Designing a minibinder for chorismate mutase from Actinomycetes

Target sequence: MPRPPPFRVVGMSSATDPADHAPVDPAASSAASSTSESALERLHEIRGTIDNIDAALVHLLAERFKATQRVGRLKAANDLPPSDPERERAQIDRLRSLAEAAHLDPEFAEKFLNFIISEVIRHHEAISEGHQRATDA

Starting binder: SLGLTEEEMIELVISMRPRMRQFLKDWYKEKNGGDAEISEEDLDDLMRSASLVALLIIMVMNND

Computed backbone of the complex, before any changes:
Amino acid sequence: MPRPPPFRVVGMSSATDPADHAPVDPAASSAASSTSESALERLHEIRGTIDNIDAALVHLLAERFKATQRVGRLKAANDLPPSDPERERAQIDRLRSLAEAAHLDPEFAEKFLNFIISEVIRHHEAISEGHQRATDA
Amino acid sequence: SLGLTEEEMIELVISMRPRMRQFLKDWYKEKNGGDAEISEEDLDDLMRSASLVALLIIMVMNND
């Protein structure tokens, strides 16, 4: 059974409250203080890793933009169709397979993909309605 | 293919962020017992990553 997603969610269900572990004792207080500082250092490290991952994602998306621009120019230069619905469906299916291979929570993956698809449809419907109002100017 | 420019795809992601935020809050509650509330800081972090993934999905839909 897949585990909950490894997202950066600070509300861990297994809540070990530092106050529950900290009896009033000078030696215990010193040890508790050291433990809290270690936890904060680990939190800082994880957040740094996430920031680095996000930066890498932006870079990869930029490279993907450049590649799709090259495809578009190639299509225009050779009078190729601007769209390929069969490839588009295959790419969506490929994304689902990649998410599964990466052990992403399958319920989340499906719901999030469906959410994005619905938002794209909403956007296109809004454009169509705007064109009907602003047509033929 | 959606026929969107790069700028248009980014604007689409930006426009969906309020509903994406609500989607992520709802999903978090579902996974954590129905009464759980994600902190705003954690939600902001999640929104950043989710927005990048949303852009990727839209680029795939717009590809070719």

All structures and binding effects described here were inferred by computation, not observed in experiments.

1. The first round applied E6M/I58L/M59S to the starting binder, the initial incumbent. In helix 1, E6 touched the target's F65 and hydrogen-bonded to its Q69; in helix 2, I58 met target I116, and M59 lay against target L61, R64 and F65. The variant ranked about the same and was set aside. M6 lost the hydrogen bond, L58 kept its partner, and S59 gave up L61 but added a hydrogen bond to R64, so gains and losses may have cancelled.

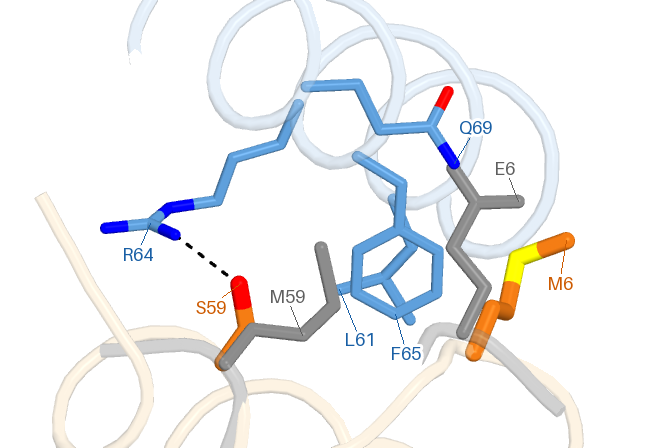
M59S and E6M near target L61, R64, F65 and Q69, with old side chains gray, new ones orange and target residues blue. Only one of the repeated predictions is pictured each time, with dashes for its possible hydrogen bonds; some don't hold up in repeat predictions, and the text doesn't count them.

2. Next came F23L/L52R/I57V. F23, in helix 1, nestled among target F108, K111, F112 and F115. In helix 2, L52 covered target D54, L57, V58 and L61, and I57 met target F112, L113 and I116. Predicted binding was weaker. L23 reached only F112 and F115, R52 traded its packing for a salt bridge to D54, and V57 exchanged F112 for L95. Reduced hydrophobic coverage was a likely cause.

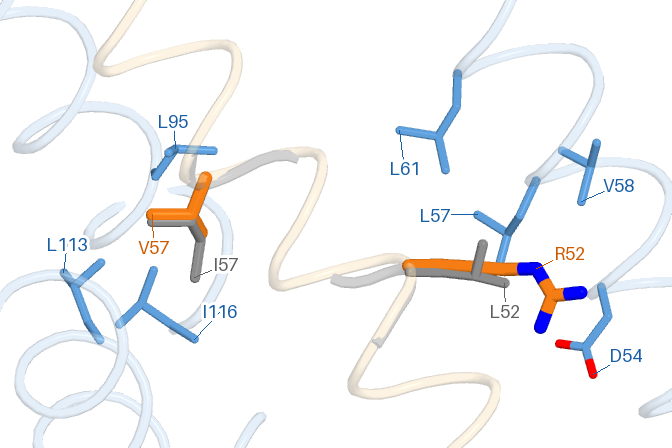
L52R and I57V beside target D54, L57, L61, L95, L113 and I116.

3. In L24R/L56I/D64E, L24 (helix 1) had touched target F108 and L56 (helix 2) target L61, while the terminal D64 had a salt bridge to target R87 and a backbone hydrogen bond to target K75. The design ranked worse. R24 still met F108, but I56 only grazed L61 and E64 lost both polar links, which plausibly loosened the tail.

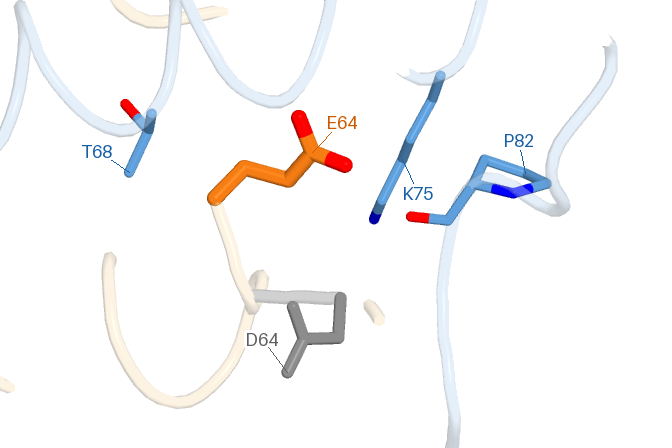
D64E near target T68, K75 and P82, with the old binder overlaid on the new pose.

4. M16F/M20Y/M59Y made three methionines aromatic. In helix 1, M16 had touched target E119 and M20 target F112 and F115; M59 had lain against target L61, R64 and F65. The variant ranked far worse. It could not be placed reliably on the target, so crowding by three rigid rings remained only a guess.

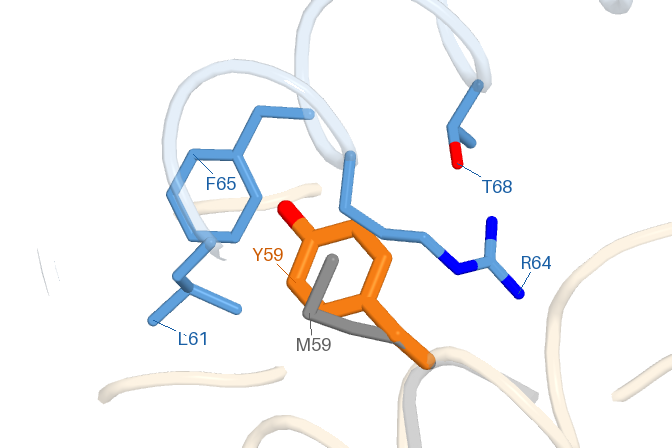
M59Y with target L61, R64, F65 and T68.

5. M9F/K31R/D42E altered two helix 1 residues, M9 against target F65 and K31 paired with target D105, plus D42 in helix 2, which brushed target V9. This design was predicted to bind more weakly. R31 preserved the salt bridge, but neither F9 nor E42 held a steady contact. Binder E6 also left F65, so poorer coverage of that ring may have contributed.

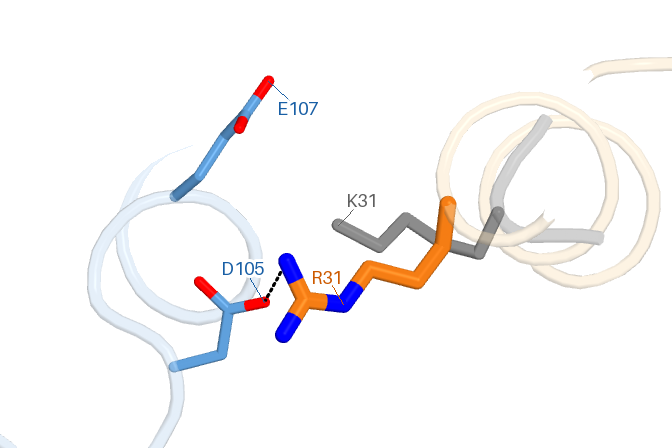
K31R beside target D105 and E107.

6. Before L52A/V60K/N63G, L52 covered the target's D54–L61 stretch, V60 in helix 2 met target Q91 and L95, and N63 in the tail skimmed target R64, T68 and E88. The ranking was essentially unchanged, and the incumbent stayed. A52 and G63 made little contact, while K60 kept both partners despite the like charge of target R64 nearby. New contacts from binder D64 to target R64 and T68 perhaps compensated.

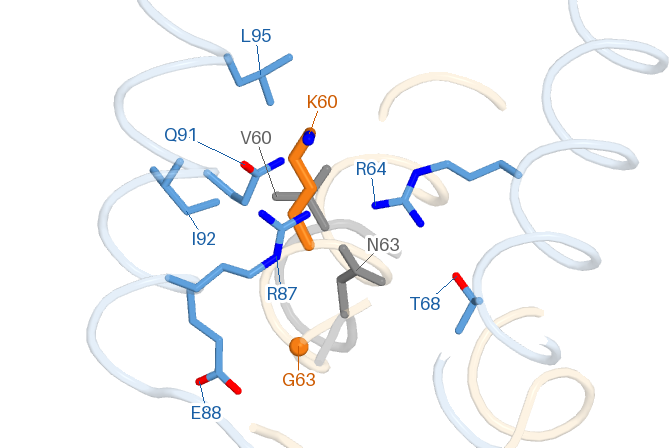
V60K and N63G near target R64, E88, Q91 and L95.

7. The swaps M20F/W27F/L52I involved M20 on target F112 and F115, W27 (helix 1) on target P5 and F108, and L52 on the D54–L61 stretch. The result ranked level with the incumbent and was not kept. F20 retained both partners, F27 exchanged P5 for E107, and I52 held only L57 and L61. Similar side chains apparently did similar work.

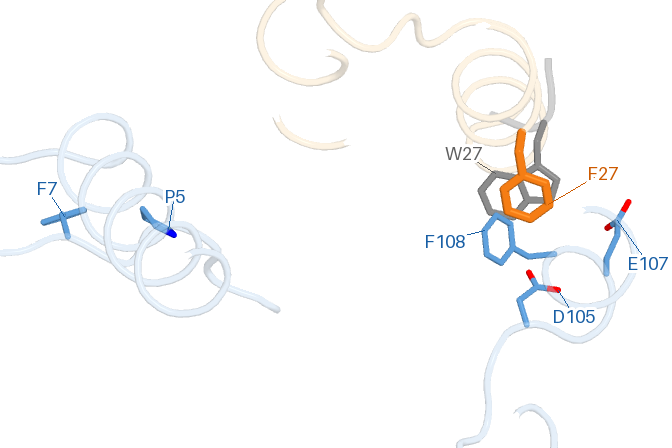
W27F among target P5, F7, E107 and F108.

8. S1Q/F23S/D64Y changed both ends and helix 1. S1 had touched target S83 and hydrogen-bonded through its backbone to target E88, F23 had sat in the target's phenylalanine cluster, and D64 had engaged target K75 and R87. The variant ranked worse. Q1 added target P82, but S23 scarcely reached F115, and Y64 rested on R87 without a salt bridge. Either loss could have been responsible.

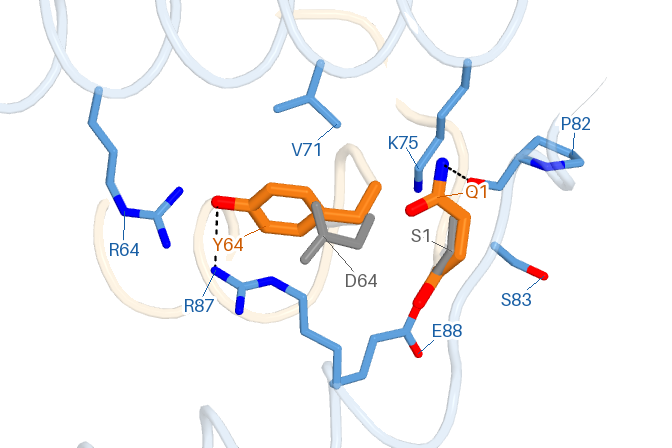
D64Y and S1Q near target K75, P82, S83, R87 and E88.

9. In S49N/M59V/N63Q, S49 of helix 2 had hydrogen-bonded to target D54, M59 had covered target L61, R64 and F65, and N63 had made only glancing contacts. Weaker binding was predicted. Q63 gained hydrogen bonds to target R64 and Q91, but N49 found no lasting partner, V59 lost L61, and binder L52 slipped off target L57 and V58. The new bonds evidently did not offset the losses.

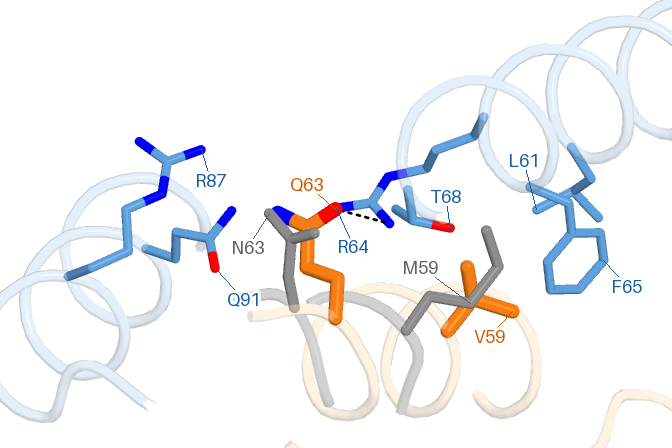
M59V and N63Q with target L61, R64, F65, T68 and Q91.

10. L12F/F23L/A54P replaced L12 (helix 1) on target H123, F23 in the cluster, and A54 (helix 2) on target I116. The design ranked far worse, and its position on the target was unresolved. Proline disrupts helical hydrogen bonding, making A54P a natural suspect, though it was not tested alone.

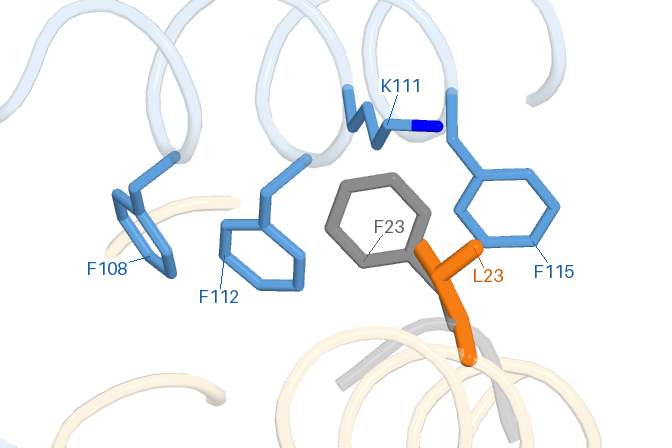
F23L beside target F108, K111, F112 and F115.

11. L2T/F23R/M59W acted on L2, which met target V120 and H124 from the opening loop, on F23 in the cluster, and on M59 beside target R64. It was predicted to bind more weakly. T2 had no stable contact, R23 kept only F115, and W59 touched L61 and F65 but lost R64. Polar side chains at 2 and 23 probably suited their largely nonpolar surroundings poorly.

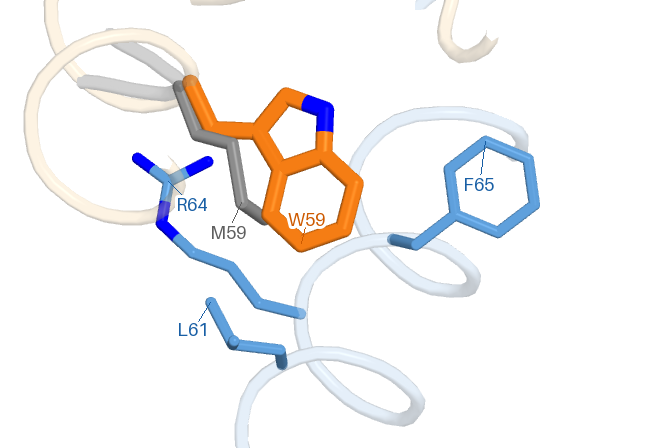
M59W with target L61, R64 and F65.

12. Before W27V/D45I/V60K, W27 touched target P5 and F108, D45 in helix 2 had no regular partner, and V60 met target Q91 and L95. The variant ranked worse. V27 kept only F108, I45 reached target R47, and K60 hydrogen-bonded to Q91 but left L95. Binder M61 also lost target I117. Since V60K had been tolerated in round 6, losing the ring at 27 was a plausible cause.

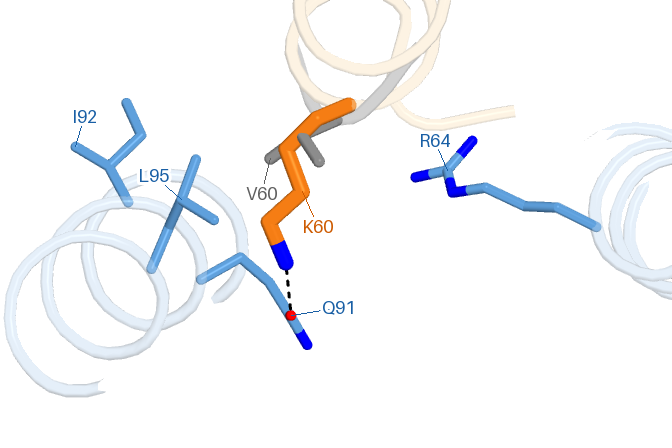
V60K near target R64, Q91, I92 and L95.

13. S1W/F23I/A54W replaced S1 by target S83 and E88, F23 in the cluster, and A54 against target I116. The design ranked far worse, with no trustworthy binding arrangement. Tryptophan may have been too large for a site that alanine had filled, but there were no contacts to confirm it.

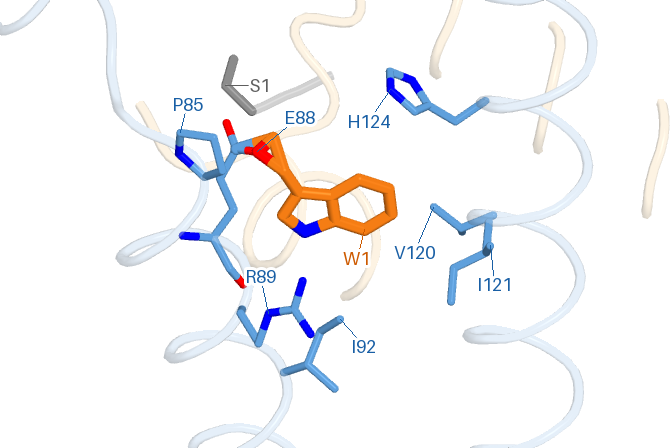
S1W near target P85, E88, I92, V120 and H124.

14. W27F/L52F/N63G revisited W27 on target P5 and F108, L52 on target D54, L57, V58 and L61, and the loosely engaged N63. This design was predicted to bind more tightly and became the incumbent. F27 touched target F7, E107, F108 and K111, F52 kept all four partners, and G63 remained peripheral. W27F and N63G had each appeared in neutral rounds, hinting that the larger hydrophobic face of F52, or the combination, mattered.

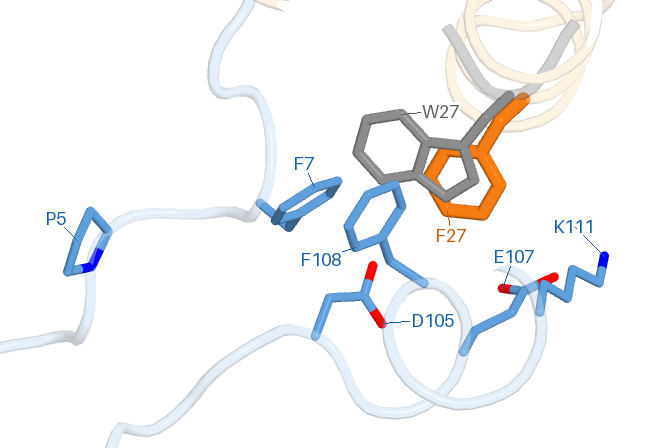
W27F among target P5, F7, E107, F108 and K111.

15. V53L/I58L/M59S was built on the new incumbent, all in helix 2, where V53 met target F112, I58 met target I116, and M59 lay against target L61, R64 and F65. It ranked better, and the swaps were carried forward. Both leucines kept their predecessors' partners, S59 hydrogen-bonded to R64, and binder M16 gained target F115 and I116, although a few other contacts lapsed. I58L/M59S had brought no gain alongside E6M in round 1, so the benefit may have depended on L53, which favors helices more than valine, or on the changed background.

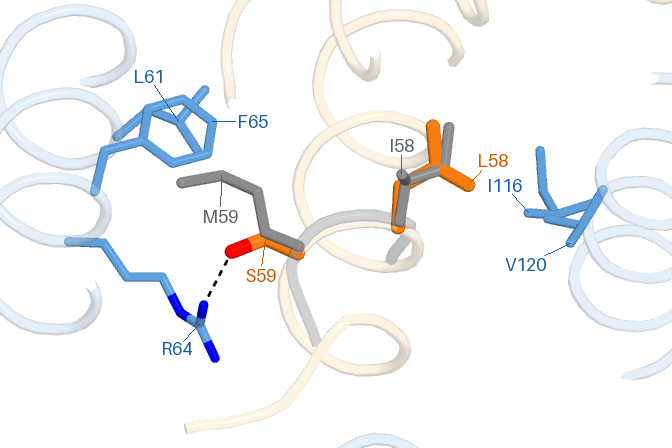
M59S and I58L with target L61, R64, F65, I116 and V120.

16. E6W/F23E/D64E replaced E6 on target F65, F23 in the cluster, and D64 by target K75 and R87. The variant ranked worse than the incumbent. W6 spread over target L61, A62 and F65, and E64 kept the R87 salt bridge, but E23 reached only F115. Binder F52, L55 and L58 each lost a contact too. A carboxylate was probably a poor match for the aromatic cluster.

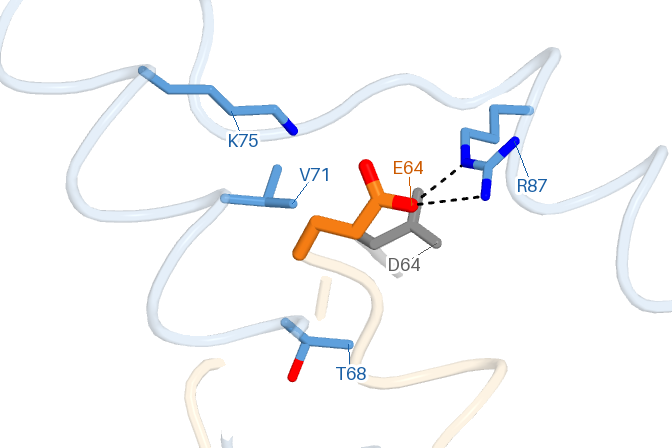
D64E beside target T68, V71, K75 and R87.

The best design came from round 15 and carried W27F/L52F/V53L/I58L/M59S/N63G. It ranked far better than the start, with a confidently predicted interface.

Final binder: SLGLTEEEMIELVISMRPRMRQFLKDFYKEKNGGDAEISEEDLDDLMRSASFLALLILSVMNGD

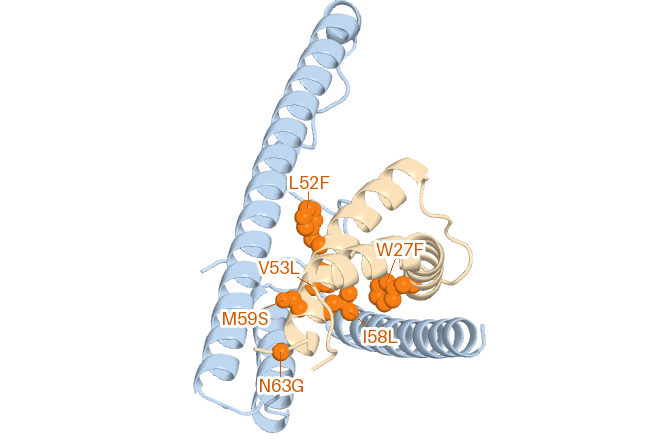
The final complex, with the target pale blue, the binder pale orange and the side chains that differ from the start as orange spheres.

The predictions favored broad hydrophobic coverage of target F108, F112, F115 and I116, supplied by binder M16, M20, F23, L24 and F27 in helix 1 and A50, L53, A54, I57 and L58 in helix 2. Every design lacking F23 ranked worse, though always with other swaps present. Elsewhere, the best design placed F52 over target L57, V58 and L61, M9 and L55 on target F65, and L2 and M61 on target V120.

Around this core, the favored side chains complemented target charges: binder R19 with E119, E30 with K111, K31 with D105 and E107, D64 with R87, and a small hydrogen-bonding S59 with R64. The predictions argued, tentatively because swaps came in groups, against small or charged residues at 23, proline or great bulk at 54, aromatic rings at 59, and replacing D64.